# Editing a nanobody against a viral PD-(D/E)XK nuclease

The target is a protein of the PD-(D/E)XK nuclease superfamily, found in a viral metagenome. The site of interest combines strand residues, some acidic and some hydrophobic, with neighbouring helix and loop residues. The binder is a nanobody of 122 residues.

Target sequence: MYVNDTGFASVTEILRPFIDDRWFSDEAAERGSAIHSAAAAFLQGLFVPPLKPEWRGYFESFKKWSDIIDEVVLIEERLTDTAIGFTGQADMIIRIKGDEGYSLPDIKTGQSKLDIWMVQSAAYRHLAKTVKGIDTIRGFPVRPKPDGSGVLPVGDYARNYAKDFNDFVSALNCHKRFCKNKKEVANHG

Starting nanobody: QVQLQESGGGLVQAGGSLRLSCAASGTDRSILVMGWYRQAPGKERELVASIISGGGTNYADSVKGRFTISRDNAKNTVYLQMNSLKPEDTAVYYCAVSQVIRVGKPPEFEYWGQGTQVTVSS

A model of the two together, with the target as the first chain:
Amino acid sequence: MYVNDTGFASVTEILRPFIDDRWFSDEAAERGSAIHSAAAAFLQGLFVPPLKPEWRGYFESFKKWSDIIDEVVLIEERLTDTAIGFTGQADMIIRIKGDEGYSLPDIKTGQSKLDIWMVQSAAYRHLAKTVKGIDTIRGFPVRPKPDGSGVLPVGDYARNYAKDFNDFVSALNCHKRFCKNKKEVANHG
Amino acid sequence: QVQLQESGGGLVQAGGSLRLSCAASGTDRSILVMGWYRQAPGKERELVASIISGGGTNYADSVKGRFTISRDNAKNTVYLQMNSLKPEDTAVYYCAVSQVIRVGKPPEFEYWGQGTQVTVSS
């Protein structure tokens, strides 16, 4: 991805207070970024830069999973809803072989399963619909294993989009009320 | 749905240059692949060049080193700079775009322009 210069809070910024990041590290962040970039390049048929040896397995696992993809209709694009007032960068929107509708997978390389992923997915699915006019039938994490053997099983991600998006809006409203945006802190907080 | 507007064709002397432009409009959906095809009378339509949103390009052997494809993503516009033109380049040139990538398969273009005539005289 690209720098968030939209002036709106991102999905991840809005949901950050609800994310348990006790196990987060600079290496995990760097790994996540590298795998997202490699996946995007691969899906587009671009040159994939060499990955650190310890991360290559994640990418091989992603490639194995990607065999289920029939079509890609969005890749690593920032989407902004200026009416509600938030932004997010979706990894991809795809059609899985045999599906009639679109899916919104998000790549996750972290070791911990996070309960907030359903809410995060709902926010991205909202952005896909309002910004690009793309209805999605599901959102889910793609969790590539480090040994190149494939992805971890998808958890039971509820199909209750309306409830999950309402939870996101609640988080957004709290963020607006109790968290200063970047423009207000330009005076150096 | 997607509307394609080509421009820049015309008559030019051999060795000359032309720049084709094609602007895409009428959609909120991302345009992932853009390309140029050409068709001479009595011949099949052939790919000249293509470019994906990330910047990767592909060219027909007959135009490598002479033609350059580029795109402006903010304007949803693709360009074809044609240098060192030959009479064999005479054709109707078509802009084509796709909103879909099929992983590991050749591109299929969903939307096509009306074409612009390029004529290269000896």

The structures and binding outcomes here are all computed, with no measurements behind them. Residues are numbered sequentially along each chain, without an antibody numbering scheme.

In the starting model, the binder's CDR1 loop meets target Val73, Glu77, Lys132 and Ile134. CDR2 lies against target Gln44 and Leu46, while CDR3 reaches target Leu43, Gln44, Glu71 and Val72. Each mutant is built on the current lead, the best design so far, and compared with it.

## I101V

The I101V mutant is predicted to bind far less strongly than the starting design. In CDR3, Ile101 rests against target Gln44 and forms a backbone hydrogen bond with target Val72. With valine, the model finds no reliable binding arrangement.

Valine can make the same backbone bond but is one carbon smaller, so isoleucine's extra bulk may help seat the loop. The starting design remains the lead.

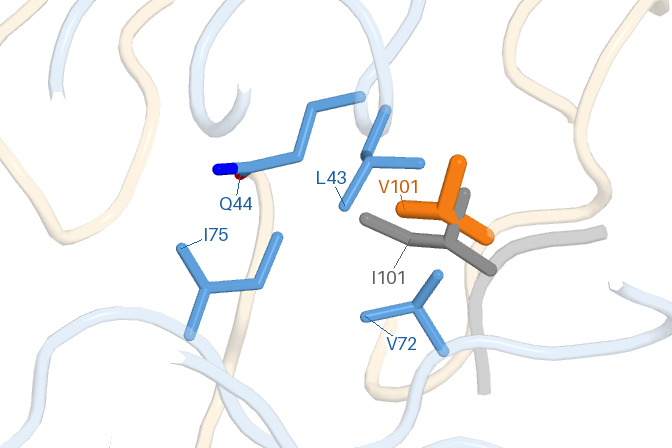
I101V beside target Leu43, Gln44, Val72 and Ile75, with the old side chain in gray, the new one in orange and target residues in blue. Dashes in these pictures mark polar contacts in a single prediction; the text follows the consensus of the predictions, so the two can differ.

## Q99F

Q99F makes for a better predicted binder. At this CDR3 position, glutamine and phenylalanine both merely graze target Val72 and Val73, so direct contact does not explain the gain.

The nanobody does shift, however. Its Leu32 now reaches target Leu74, its Ile52 meets target Ile75, and its Ser53 replaces Ser30 in hydrogen bonding to target Glu77. Binder Asp28 and Arg29 stop leaning on target Lys132 and Ile134. A closer fit along the hydrophobic strand plausibly outweighs those losses. Q99F is carried forward.

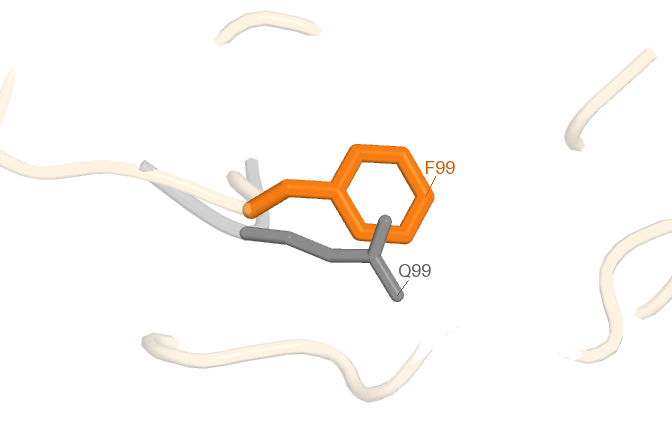
Q99F, with no target residue near enough to be drawn.

## R29E/L32W/F99I/G104N

In the model, R29E/L32W/F99I/G104N seems to hurt binding badly. In the lead, binder Leu32 sits against target Val73 and Leu74, while the binder's Arg29 and Phe99 make only glancing contact and Gly104 has no steady partner. The mutant cannot be placed with confidence.

Tryptophan may be too large for the patch, or glutamate unwelcome near an acidic surface, but no single swap can be blamed. None is kept.

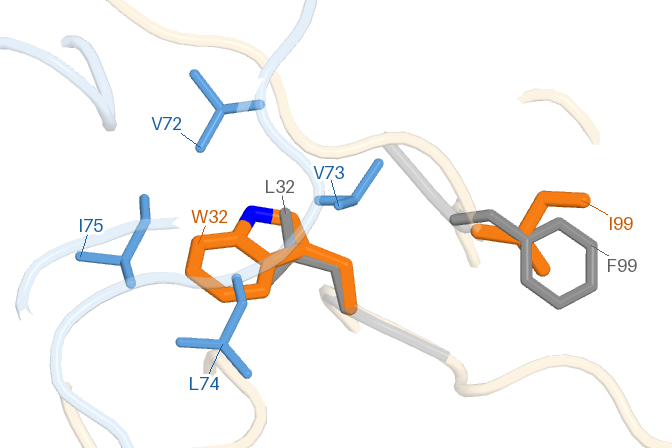
L32W and F99I laid onto the earlier design's pose, with target Val72, Val73, Leu74 and Ile75.

## D28T

With D28T, the modelled complex holds about as well as before. Since the nanobody shifted, Asp28 in CDR1 has had no lasting contact with the target, and threonine finds none either. That probably explains why removing the charge matters so little. The lead keeps aspartate.

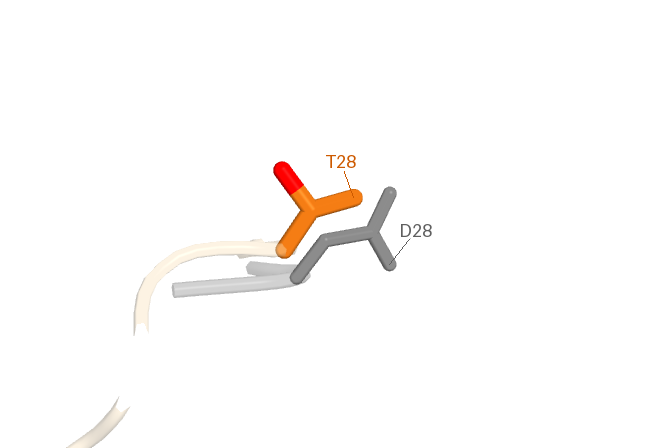
D28T, with no target residue close enough to appear.

## R102D

One would expect the R102D mutant to bind much more weakly than the current lead. Arg102 in CDR3 forms salt bridges with target Asp70 and Glu71, whereas the mutant has no dependable docking position. Aspartate would put a negative charge beside these acidic residues, probably turning attraction into repulsion. Arginine stays.

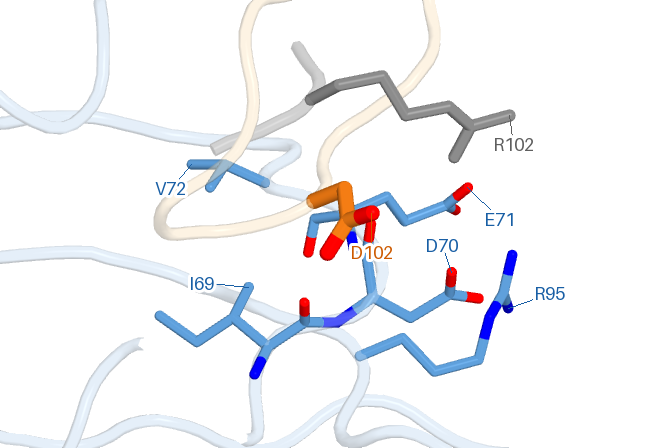
R102D laid onto the earlier design's pose, with target Ile69, Asp70, Glu71, Val72 and Arg95.

## V100G

V100G is expected to leave affinity about the same. Val100 in CDR3 lies against target Glu71 and Val73, while glycine only skims Glu71, Val72 and Val73. Binder Arg102 also loses its salt bridge to target Glu71.

The contacts alone would suggest a cost, which glycine's backbone freedom may offset. The lead is unchanged.

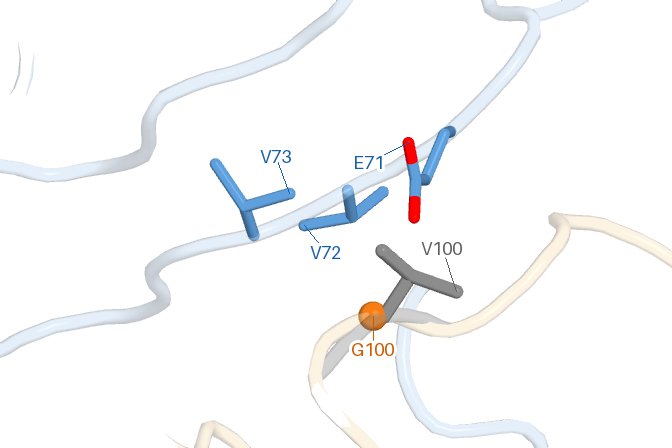
V100G beside target Glu71, Val72 and Val73.

## V103P

The V103P mutant is computed to bind more strongly than the current lead. Val103 in CDR3 touches target Phe42 and Ile69, and proline retains the Ile69 contact. Next door, binder Gly104 gains backbone hydrogen bonds with target Phe42 and Leu43, although binder Arg102 gives up its bridge to target Asp70.

Proline's ring restricts the backbone and may hold the loop in a shape that suits the end of the target helix. V103P joins the lead.

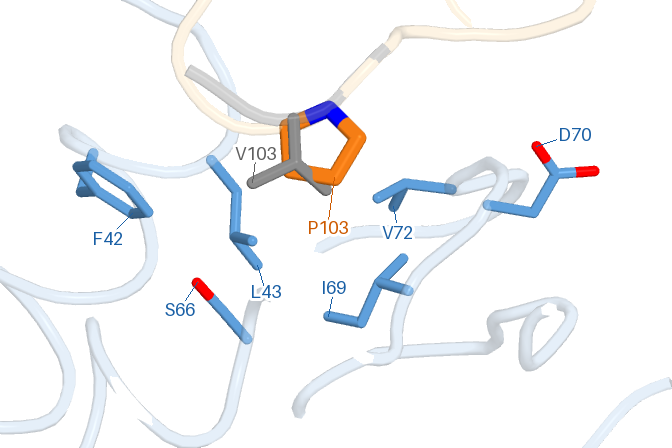
V103P among target Phe42, Leu43, Ser66, Ile69, Asp70 and Val72.

## G104S

G104S makes for an essentially unchanged binder in the prediction. Binder Gly104 hydrogen bonds to the backbone of target Phe42 and Leu43, while serine has no persistent target contact. The contacts do not explain the tie, which cautions against treating those bonds as essential. Glycine stays.

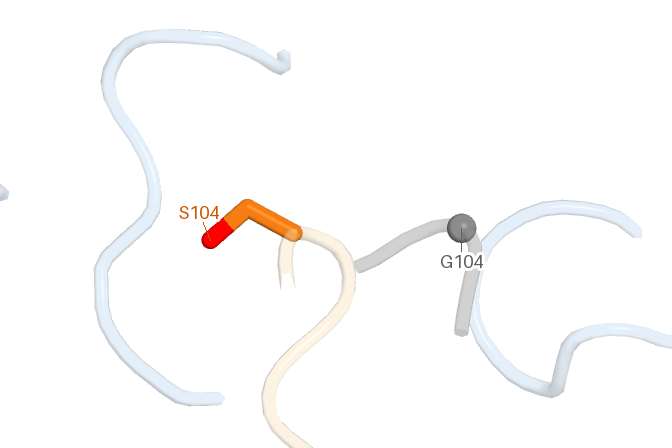
G104S with the old binder laid onto the new pose and no target residue near enough to draw.

## L32V

L32V seems to hurt predicted binding severely. Leu32 in CDR1 spans target Val73 and Leu74, but valine reaches only Val73. Both side chains are hydrophobic, so the likely problem is length: valine covers less of this oily patch. The lead keeps leucine.

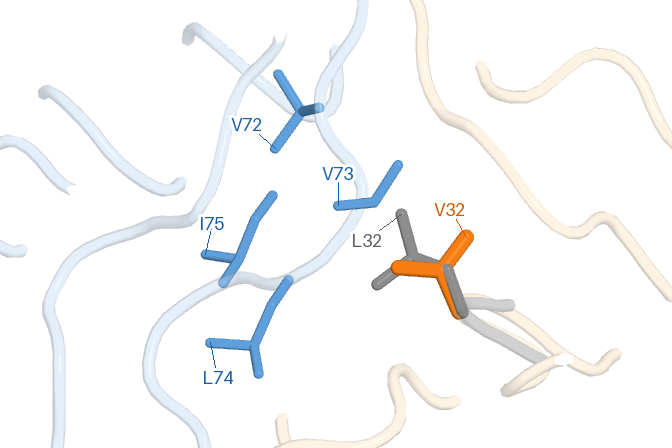
L32V facing target Val72, Val73, Leu74 and Ile75.

## V100G alongside Pro103

Owing to V100G, now made in a lead carrying Pro103, the modelled complex strengthens. Binder Val100 rests on target Glu71, and glycine again only brushes Glu71, Val72 and Val73. Further along the loop, Pro103 gains contact with target Leu43, while binder Gly104 loses its backbone bond to that residue.

The same swap was neutral earlier, so context matters. Perhaps a flexible glycine lets the proline-stiffened segment settle more comfortably. This time V100G is carried forward.

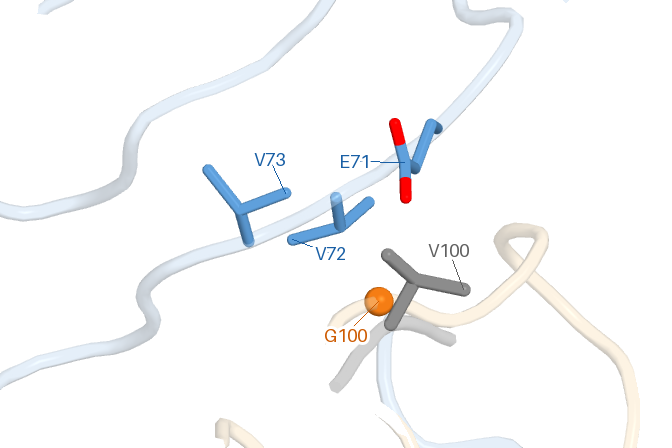
V100G next to target Glu71, Val72 and Val73.

## G54Y

The G54Y mutant would be expected to bind far more weakly than the current lead. Gly54 in CDR2 lies just within reach of target Ile75, Glu76 and Glu77. With tyrosine, no convincing complex emerges. There may be no room for the ring, or the turn may need a backbone shape that favors glycine. The swap is dropped.

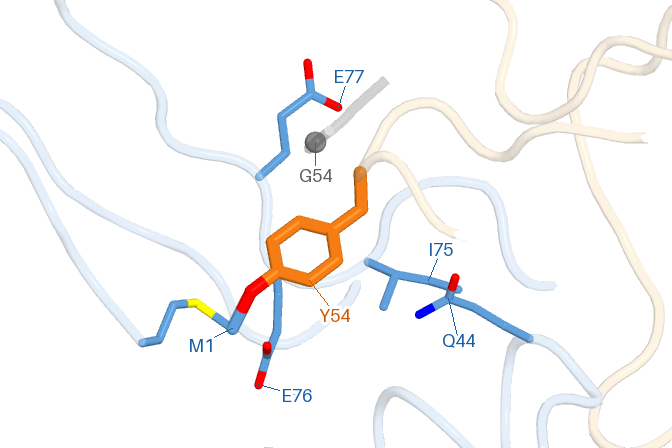
G54Y near target Met1, Gln44, Ile75, Glu76 and Glu77.

## R29K

R29K is expected to leave affinity roughly intact. In the current lead, Arg29 of CDR1 forms a salt bridge with target Glu71 and a hydrogen bond with target Tyr102. Lysine keeps the charge but holds neither contact. These polar links may add little, as often happens where water competes for them. The lead stays as it is.

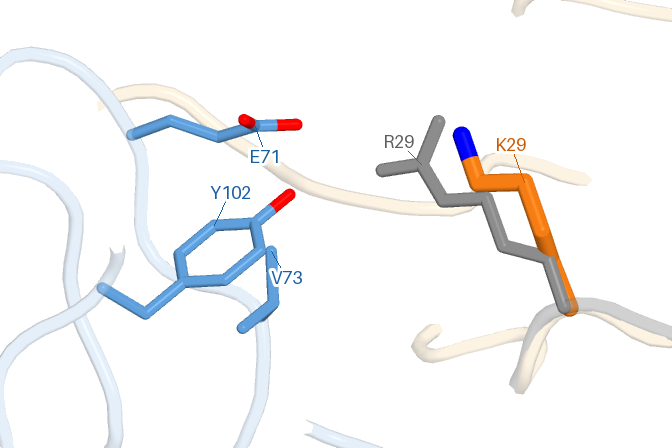
R29K with target Glu71, Val73 and Tyr102.

## R102Y

The R102Y mutant is predicted to bind much less strongly than the current lead. In this lead, binder Arg102 pairs with target Asp70. Tyrosine only grazes target Leu43 and Asp70, and binder Pro103 loses its contact with Leu43.

Both an acidic and a neutral replacement have now fared poorly, which suggests that the positive charge itself is valuable here. Arginine is retained.

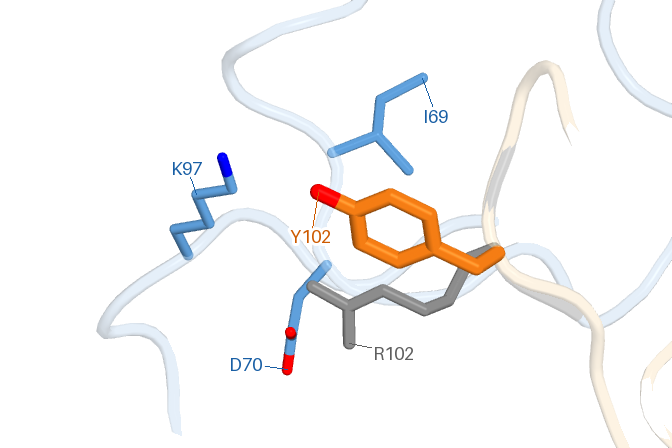
R102Y beside target Ile69, Asp70 and Lys97.

## N58Y/F99I/I101G/P106E

N58Y/F99I/I101G/P106E makes for a far worse predicted binder. In the lead, Asn58 of CDR2 rests on target Leu46, and binder Ile101 bonds to the backbone of target Val72. Binder Phe99 skims the target strand, and binder Pro106 skims target Gln44 and Gly45. The mutant has no trustworthy placement.

I101G is a reasonable suspect, given the result with valine, but these swaps cannot be separated. All are discarded.

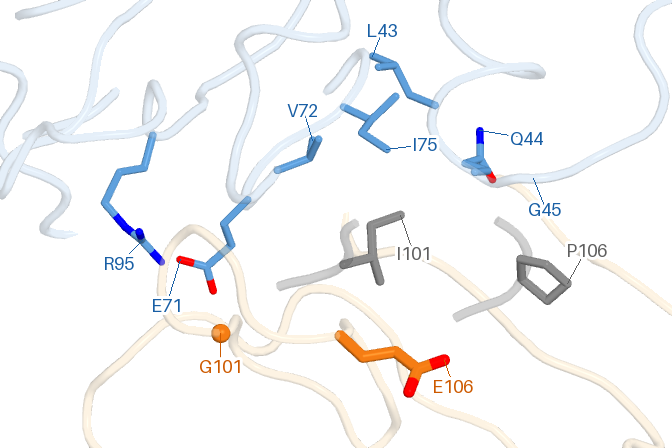
I101G and P106E laid onto the earlier design's pose, with target Leu43, Gln44, Gly45, Glu71, Val72, Ile75 and Arg95.

## D28T/R29K/L32F/G56S

D28T/R29K/L32F/G56S seems to help binding in the model. Binder Phe32 keeps leucine's contacts with target Val73 and Leu74 and extends to Ile75. In CDR2, Ser56 hydrogen bonds to target Gln44, where glycine had no steady partner. Binder position 28 remains out of contact, and Lys29 gives up arginine's links to target Glu71 and Tyr102. Target Leu43 regains its backbone bond with binder Gly104 but loses its contact with Pro103.

D28T and R29K were each neutral alone, so L32F, G56S or both are the likelier contributors, though neither is tested separately. The whole set is kept.

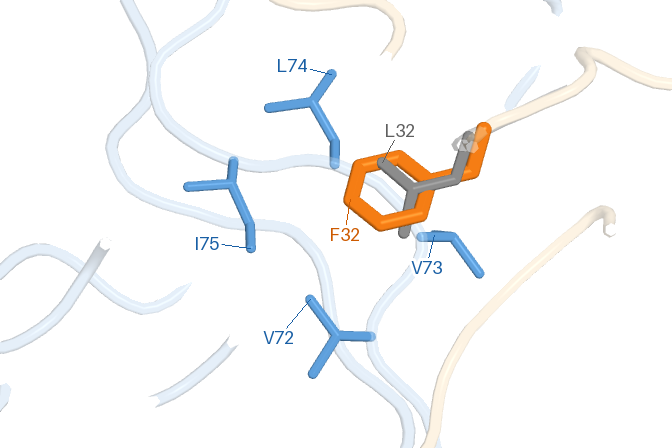
L32F against target Val72, Val73, Leu74 and Ile75.

## The best design and what the target wants

The best design carries D28T/R29K/L32F/G56S/Q99F/V100G/V103P. It is predicted to bind far better than the starting nanobody, and its interface is modelled with confidence.

Final nanobody: QVQLQESGGGLVQAGGSLRLSCAASGTTKSIFVMGWYRQAPGKERELVASIISGGSTNYADSVKGRFTISRDNAKNTVYLQMNSLKPEDTAVYYCAVSFGIRPGKPPEFEYWGQGTQVTVSS

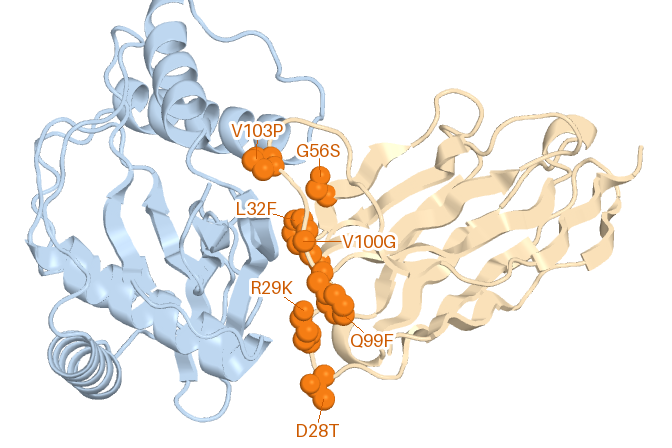
The final complex, with the target in pale blue, the binder in pale orange and side chains that differ from the start as orange spheres.

The predictions favor a binder that covers the hydrophobic strand from target Val73 to Ile75. At binder position 32, leucine or phenylalanine serves, while valine appears too short. Tryptophan is seen only in an unsuccessful combination. Binder Ile52 and Asn58 extend the packing to target Gln44, Ile75 and Leu46. Around them, binder serines 30, 53 and 56 hydrogen bond to target Lys132, Glu77 and Gln44, respectively.

In CDR3, the predictions favor isoleucine at 101, whose backbone pairs with target Val72, and proline at 103, against target Ile69 and Val72. Phenylalanine at 99 and, with the proline present, glycine at 100 seem to help indirectly. Binder Gly104 bonds to the end of the target helix, though serine is tolerated. Arginine is favored at 102, near target Asp70 and Glu71, even though its salt bridges vary between models and are not among the final design's main contacts.

Binder positions 28 and 29 tolerate threonine and lysine, respectively. The changes the predictions argue against are shortening position 32 or 101, removing the positive charge at 102, and putting a bulky ring in place of Gly54.